The target was a CREG-like beta-barrel domain-containing protein.

Target sequence: MGEENASDKAGGPDHAQLARAVLAGARAGTLATLLPDGAPFASLVTVGFDEEGAPLLLLSKLAVHTQNVERDSRASLLLVEPSAQPDRLAESRLSLVGRLVPAAHQEPARERFLASHPEAAGYARFGDFRIFRFQTAHGHLVAGFGRIATIPAERLHLPLPA

Starting nanobody, numbered sequentially along the chain: QVQLQESGGGLVQAGGSLRLSCAKSGRSFRAYIDGWFRQAPGKEREFVAAIRVGHGSTNYADSVKGRFTILRDKGMNTAYLQMNSLEPEDTAVYYCAAFLITEDMEPTMGFWGQGTQVTVSS

Folding the sequences together gives this model.
């Protein structure tokens, strides 16, 4: 009978609450996508959220990460809680794992994105930009003092993938 | 690094016209978007107009459509906002902005001017 490793088990209520706090405070993140040969590609993205709390990204169809997810929708999105702390590795962070696909209803999603990122109004409606929605399967939280957990999407109050 | 300087603001009577200029200096970037935003006292900064470099496509806020025109010179060093049929509700600080399209094709860098006051009297 094997013992459960604390770092491998699903997080308790306060881990889920910490993860939701990172999610609620995020305005940018690091998006990981897959190149044609399967190699990972990381890029910086501005992050908004829809009414269900799912991440929204405004992406140009010319961008490498957009071409990557059009071919293979698997993605990860790293969100970091903003902090005045001098040690960046002490900051709470959440890696969302799932798929990145075009939002089903572009104009409502664009309006939602613009509500939190009004500066994007200068480019959001040019024809090469679309809103993509992150379909989260789970999140991986790393917070200070050894608080590490894998949290399913429903515990993050995020909709499950369709 | 891109630096932006607005000019052309001032006081004008309702129904009048002004032309704002936004001079850009620094290294030239070929794929960017020029924009104008404004902020009235006590209100959030709002979008006014934008023009895509290269293709020349434009977008306007509904409140200024038909009255304002965004233009740029062929060298793409200066963007203009022609404001006609001005109303007191157009009173605001007007900011020019440039959004660079980087090699990862993300317009995540916005450069902003310091703003120029436009006051429209009744």
């Amino acid at each position: 009978m094997g013992e459960e490793n604390a770092s491998d088990k699903a997080g308790g209520p306060d881990h889920a609450q910490l993860a939701r706090a990172v999610l609620a405070g995020a305005r940018a993140g690091t998006l990981a996508t897959l190149l044609p040969d399967g190699a990972p590609f990381a890029s910086l993205v501005t992050v908004g959220f829809d009414e269900e709390g799912a991440p929204l990204l405004l992406l140009s169809k010319l961008a490498v990460h957009t071409q990557n997810v059009e071919r293979d929708s698997r993605a990860s999105l790293l969100l970091v809680e903003p902090s005045a702390q001098p040690d960046r590795l002490a900051e709470s962070r959440l890696s969302l794992v799932g798929r990145l696909v075009p939002a089903a209803h572009q104009e409502p999603a664009r309006e939602r994105f613009l509500a939190s990122h009004p500066e994007a109004a200068g480019y959001a409606r040019f024809g090469d930009f679309r809103i993509f929605r992150f379909q989260t399967a789970h999140g991986h939280l790393v917070a200070g003092f050894g608080r590490i957990a894998t949290i399913p999407a429903e515990r993050l109050h995020l909709p499950l993938p369709a | 690094q891109v630096q932006l300087q607005e000019s052309g603001g001032g006081l004008v009577q309702a129904g009048g016209s002004l032309r704002l200029s936004c001079a850009k200096s620094g290294r030239s970037f070929r794929a960017y978007i020029d924009g104008w935003f404004r902020q009235a006292p006590g209100k959030e900064r709002e979008f006014v107009a934008a023009i895509r470099v290269g293709h020349g496509s434009t977008n306007y806020a509904d409140s200024v459509k038909g009255r304002f025109t965004i233009l740029r010179d062929k060298g793409m060093n200066t963007a203009y906002l022609q404001m006609n049929s001005l109303e007191p509700e157009d009173t605001a600080v007007y900011y020019c902005a440039a959004f660079l399209i980087t090699e990862d094709m993300e317009p995540t860098m916005g450069f902003w001017g310091q703003g120029t006051q436009v006051t429209v009297s009744s």

All structures and binding outcomes reported here were computed, and none was measured.

## Step 1: I33→L + P107→E

The binder was changed by I33→L + P107→E, in CDR1 and CDR3, and predicted binding was impaired. Neither design could be placed reliably on the target, so contacts offered no explanation. The starting nanobody remained the parent, the best design so far.

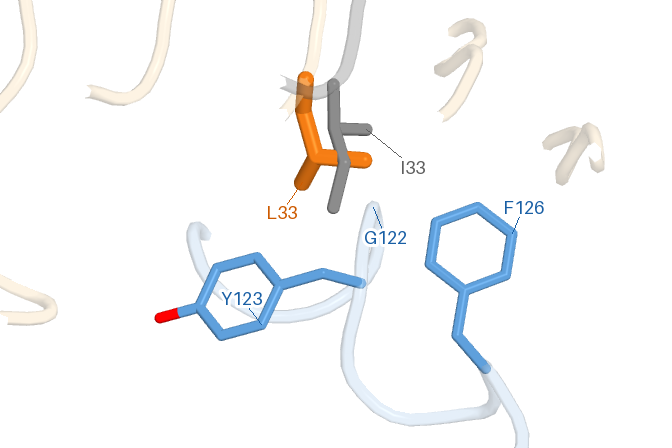
I33→L near target G122, Y123 and F126, with the old side chain gray, the new one orange and target residues blue. Dashes in these pictures mark polar contacts in a single prediction; the text goes by what most predictions agree on, which may be fewer bonds.

## Step 2: A50→P + N59→Q + D104→S

With A50→P + N59→Q + D104→S, spanning CDR2 and CDR3, the binder was predicted to bind more loosely than the parent. Its position on the target remained uncertain, no single substitution could be blamed, and all three were dropped.

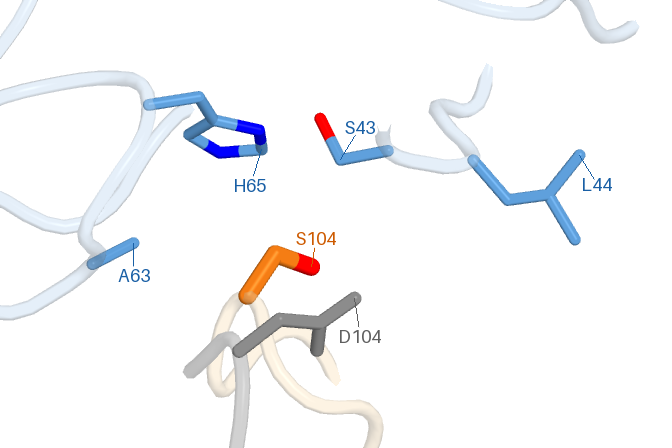
D104→S with target S43, L44, A63 and H65.

## Step 3: A50→I

The A50→I variant was judged worse than the parent in modelled binding and was discarded. It put a larger, branched side chain in CDR2, but no dependable structure showed what that bulk encountered.

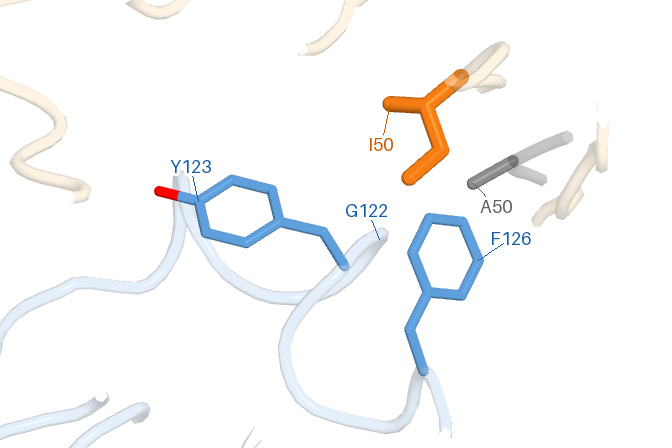
A50→I with target G122, Y123 and F126.

## Step 4: I51→Q

With I51→Q installed, the nanobody was predicted to be a roughly equivalent binder. Exchanging this hydrophobic CDR2 residue for a polar one left the binding mode unresolved, and the parent was retained.

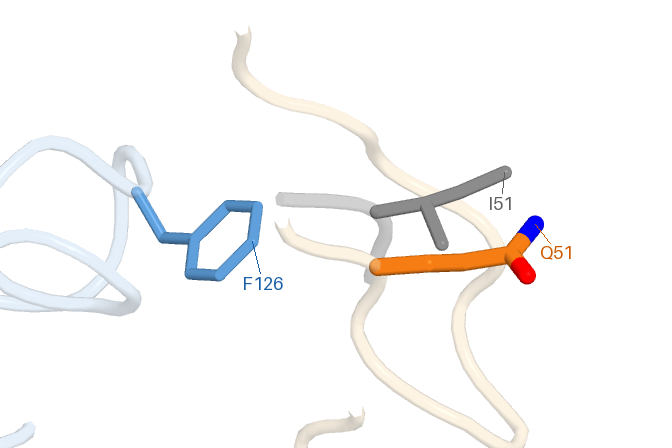
I51→Q with target F126.

## Step 5: R52→K

The CDR2 substitution R52→K enhanced predicted binding, and the nanobody now adopted a well-defined position. Binder K52 lay against target F126 and formed a salt bridge with target D128. Both side chains are positive, so the slimmer lysine may simply have fitted better beside the ring and the carboxylate, although arginine's contacts were unknown. This variant became the parent.

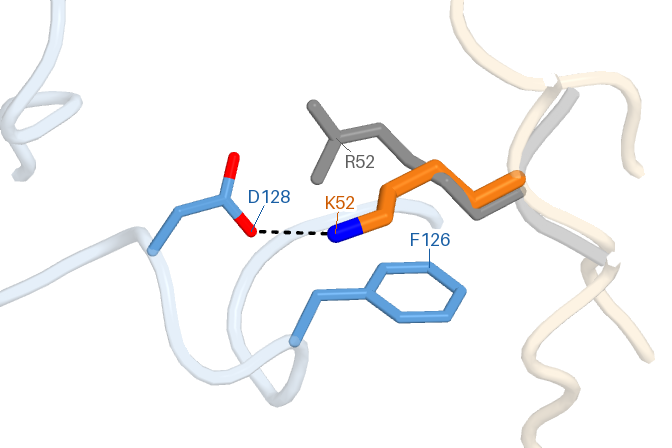
R52→K with target F126 and D128.

## Step 6: I33→V + A50→H + T58→N

With I33→V + A50→H + T58→N, the binder was predicted to bind far more loosely. In the parent, I33 rested on target Y123 and F126, A50 met target G122 and F126, and T58 grazed that same F126. The variant had no reliable placement and was dropped. Valine may have underfilled this aromatic patch while histidine crowded it, but their effects were not separated.

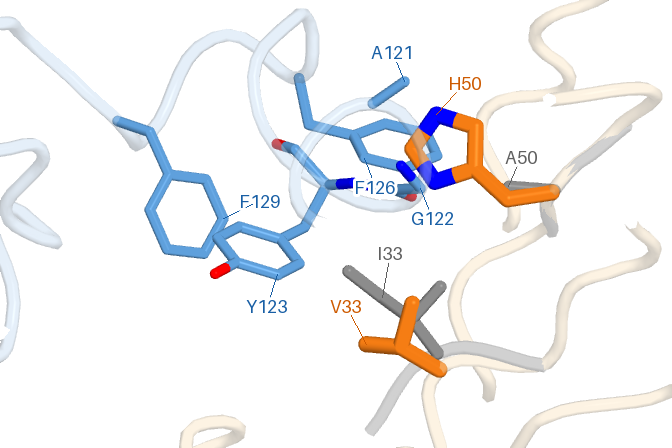
I33→V + A50→H, laid onto the earlier design's pose, with target G122, Y123 and F126.

## Step 7: S57→Y

The S57→Y variant was judged worse in computed binding and was not kept. The small CDR2 serine had sat against target F126, whereas tyrosine left the complex poorly defined. A rigid ring may have been hard to accommodate there.

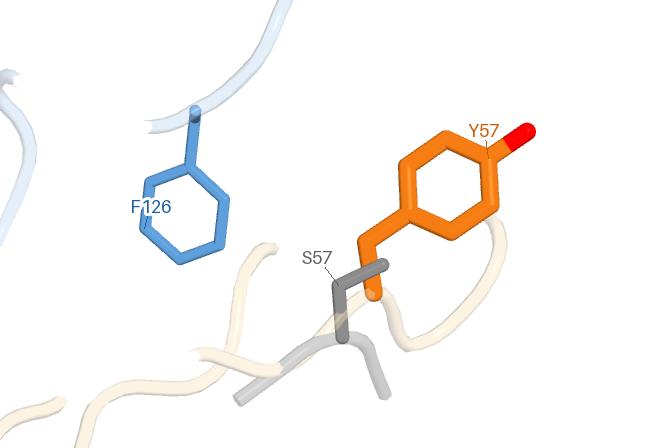
S57→Y with target F126.

## Step 8: Y32→F + T58→L + D104→N

With Y32→F + T58→L + D104→N installed, the nanobody was predicted to be an inferior binder. Its Y32 had hydrogen-bonded to target D128 and leaned on F129, while its T58 and D104 made only glancing contacts. Phenylalanine lacks tyrosine's hydroxyl, a possible cost, but the variant gave no trustworthy structure to check. The parent stood.

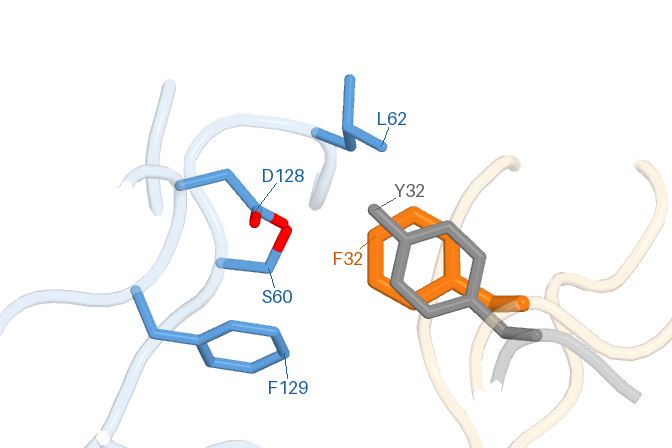
Y32→F with target L62, D128 and F129.

## Step 9: T108→H

Changing the binder by T108→H had essentially no net effect on predicted binding. Neither CDR3 side chain held a consistent target contact, which fitted the neutral result, and threonine was retained.

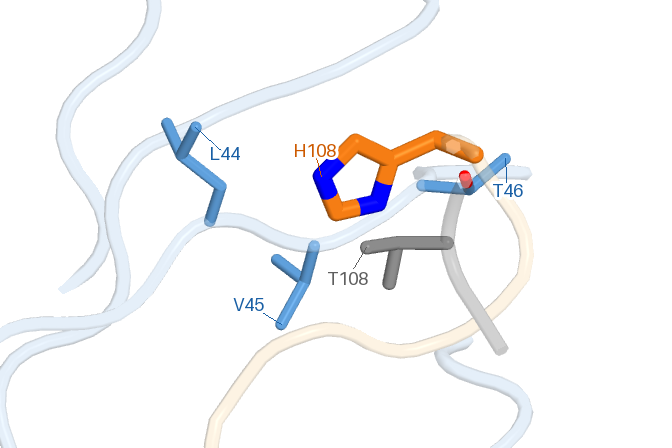
T108→H with target L44, V45 and T46.

## Step 10: Y32→R + I51→R + F99→V

With Y32→R + I51→R + F99→V, binding was expected to be much looser. In the parent, Y32 engaged target D128 and F129, I51 brushed target F126, and F99 in CDR3 lay against target Y123. The variant could not be positioned with confidence and was rejected. Losing two aromatic rings, adding two positive charges, or both could have been responsible.

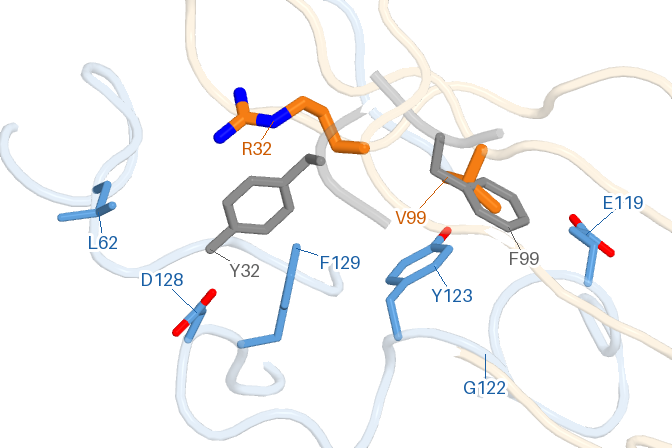
Y32→R + F99→V with target G122, Y123, D128 and F129.

## Step 11: E103→T

The E103→T variant was judged better in modelled binding and became the parent. The CDR3 glutamate had made no lasting contact, whereas T103 formed a backbone-to-backbone hydrogen bond with target V64. Binder Y32 also replaced binder M105 against target L62. Because the new bond used main-chain atoms, threonine probably helped by changing how the loop settled.

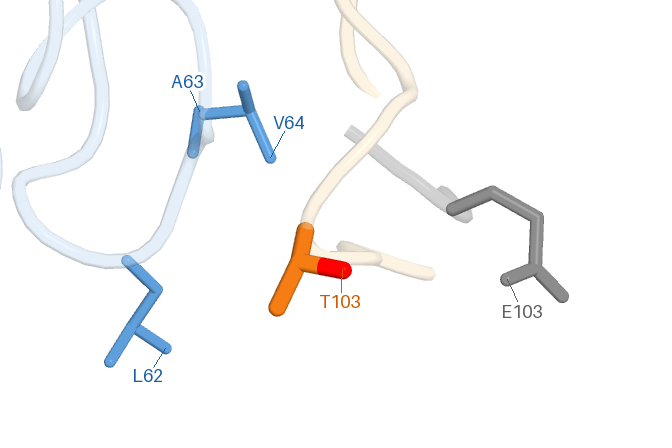
E103→T, with the old binder laid onto the new pose, beside target L62, A63 and V64.

## Step 12: I33→V + I51→L + N59→D

With I33→V + I51→L + N59→D installed, the nanobody was computed to be an inferior binder and was set aside. Binder V33 kept target F126 but no longer reached Y123. Binder L51 lost a marginal contact, D59 met target R125 as well as F126, and binder F99 lost target G122. The shorter side chain at position 33 was a plausible cause, though not an isolated one.

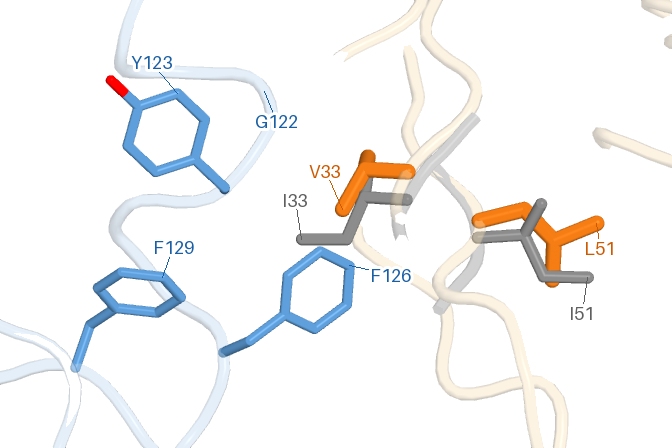
I33→V + I51→L with target G122, Y123 and F126.

## Step 13: I33→L

The binder was changed by I33→L alone, and predicted binding was severely impaired. Isoleucine had spanned target Y123 and F126, while leucine yielded no credible binding mode. The two are alike in size and hydrophobicity, so the position of the branch appeared to matter. Isoleucine was retained.

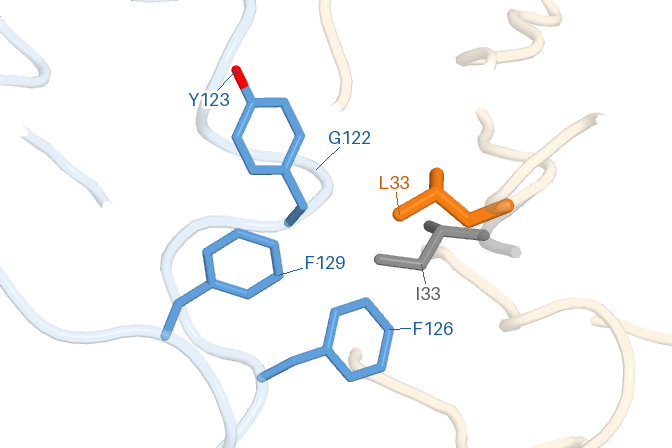
I33→L with target Y123, F126 and F129.

## Step 14: I33→A + N59→S

With I33→A + N59→S, the binder was predicted to hold the target more loosely. Binder A33 lost target Y123 and only skimmed G122 and F126, whereas S59 preserved asparagine's contact with target F126. Binder Y32 shifted from target L62 to Y123 and F126, perhaps partly filling the space alanine left. Neither substitution was kept.

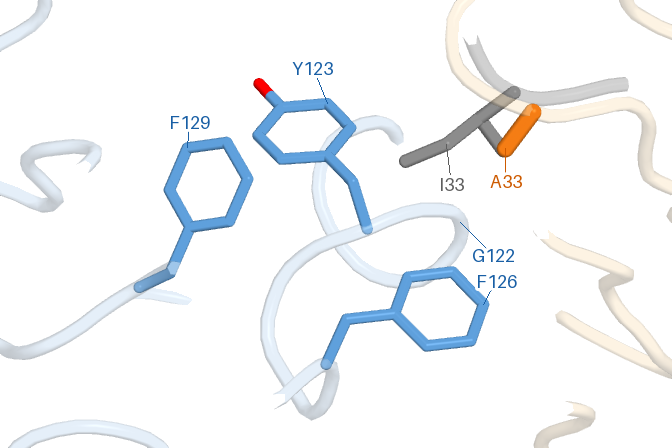
I33→A with target G122, Y123 and F126.

## Step 15: D34→M + S57→E + T108→V

The D34→M + S57→E + T108→V variant was judged better in predicted binding and became the parent. Binder T108 by now touched target Y123, and valine extended this to F129, plausibly because a methyl suited these rings better than a hydroxyl. Binder E57 stayed against target F126, and position 34 had no stable target contact before or after. The gain came despite binder Y32 losing target L62 and its hydrogen bond to D128, and could not be assigned to one substitution.

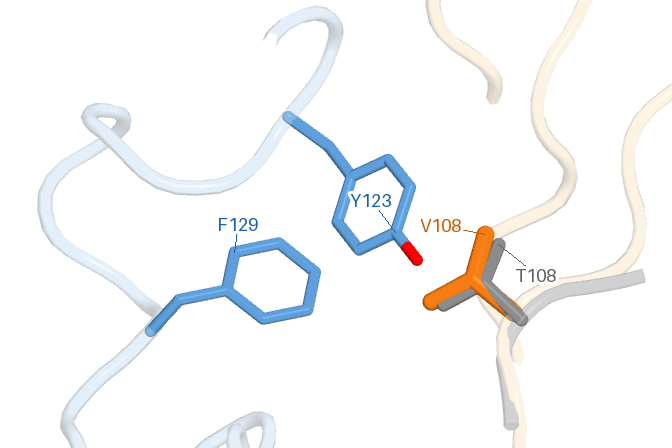
T108→V with target Y123 and F129.

## Step 16: I101→F + P107→E

With I101→F + P107→E installed in CDR3, the nanobody was predicted to be a superior binder, and both were carried forward. Binder I101 had touched only target F129, while the larger phenylalanine also reached L62 and D128. Binder E107 kept proline's contact with target L44, added V45, and hydrogen-bonded to T46, including its backbone.

The neighbouring binder E106 gained target F41 and S43 and a hydrogen bond to the V64 backbone, while binder T103 lost its own bond to that backbone. Broader aromatic packing and new polar contacts may both have contributed. P107→E had accompanied a predicted loss in step 1, but alongside I33→L, which was damaging alone in step 13.

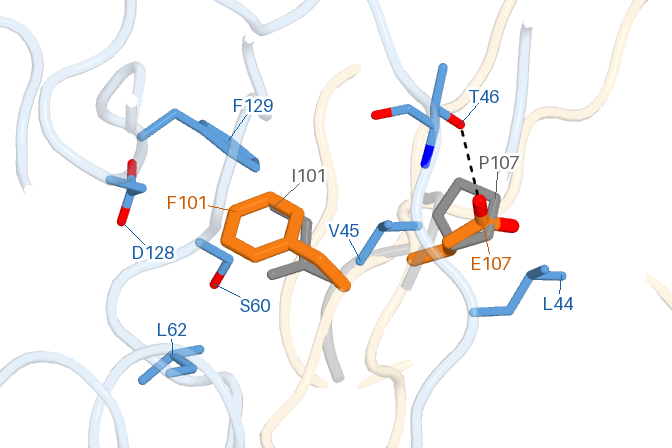
I101→F + P107→E with target L44, V45, T46, L62, D128 and F129.

## Step 17: I33→Q

The substitution I33→Q greatly impaired predicted binding and was rejected. Glutamine retained target F126 but lost Y123. Binder F37 and F99 also lost target G122, and binder A50 lost target F126. A new hydrogen bond from binder E57 to the target G127 backbone evidently did not compensate, suggesting that a polar residue here loosened the surrounding hydrophobic cluster.

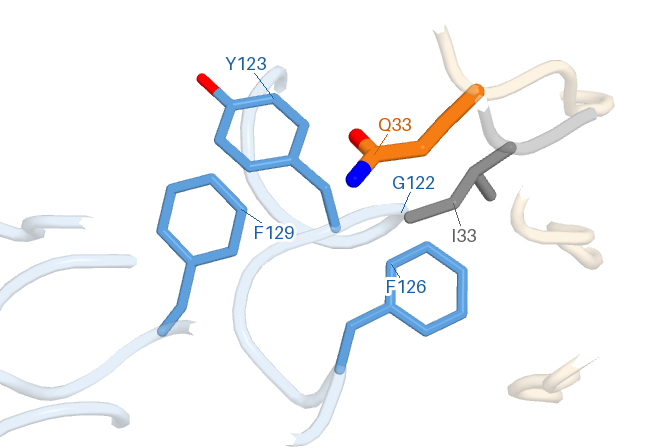
I33→Q with target G122, Y123 and F126.

## Best design

The best design came from step 16 and carried D34→M + R52→K + S57→E + I101→F + E103→T + P107→E + T108→V. Its predicted binding was far better than that of the starting nanobody, and its interface was modelled with moderate confidence.

Final sequence: QVQLQESGGGLVQAGGSLRLSCAKSGRSFRAYIMGWFRQAPGKEREFVAAIKVGHGETNYADSVKGRFTILRDKGMNTAYLQMNSLEPEDTAVYYCAAFLFTTDMEEVMGFWGQGTQVTVSS

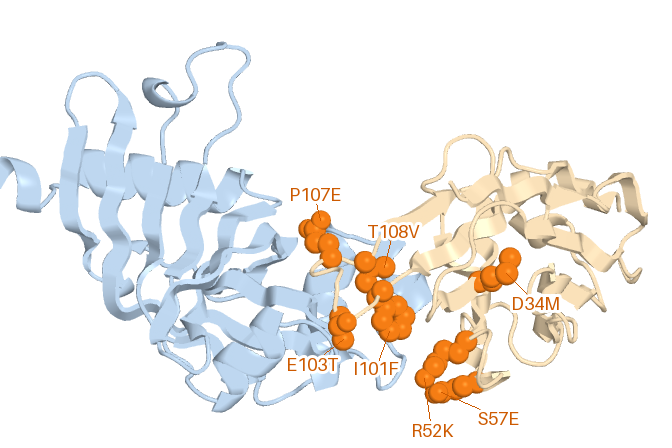
The whole final complex, with the target pale blue, the binder pale orange and side chains that differ from the start as orange spheres.

## What the target wants from a binder

The predictions favored close hydrophobic packing around target G122, Y123 and F126, supplied by binder I33, A50 and F99 and flanked by framework F37, F47 and W112. Isoleucine at position 33 was the clearest requirement: leucine and glutamine each caused large predicted losses alone, and valine and alanine appeared only in poorer variants. Beside this patch, lysine was favored over arginine at binder position 52, where it paired with target D128.

In CDR3, the predictions favored threonine over glutamate at 103. They also favored an aromatic ring at 101 and a small hydrophobe at 108, both against target F129, and glutamate at 107 bonding to target T46, although these gains came only in combinations. The unchanged binder E106 added hydrogen bonds to the backbone of target V64 and H65.

The changes to avoid, by these predictions, were reshaping binder I33, placing a bulky ring at 57 and, less certainly, enlarging A50 or replacing Y32 or F99.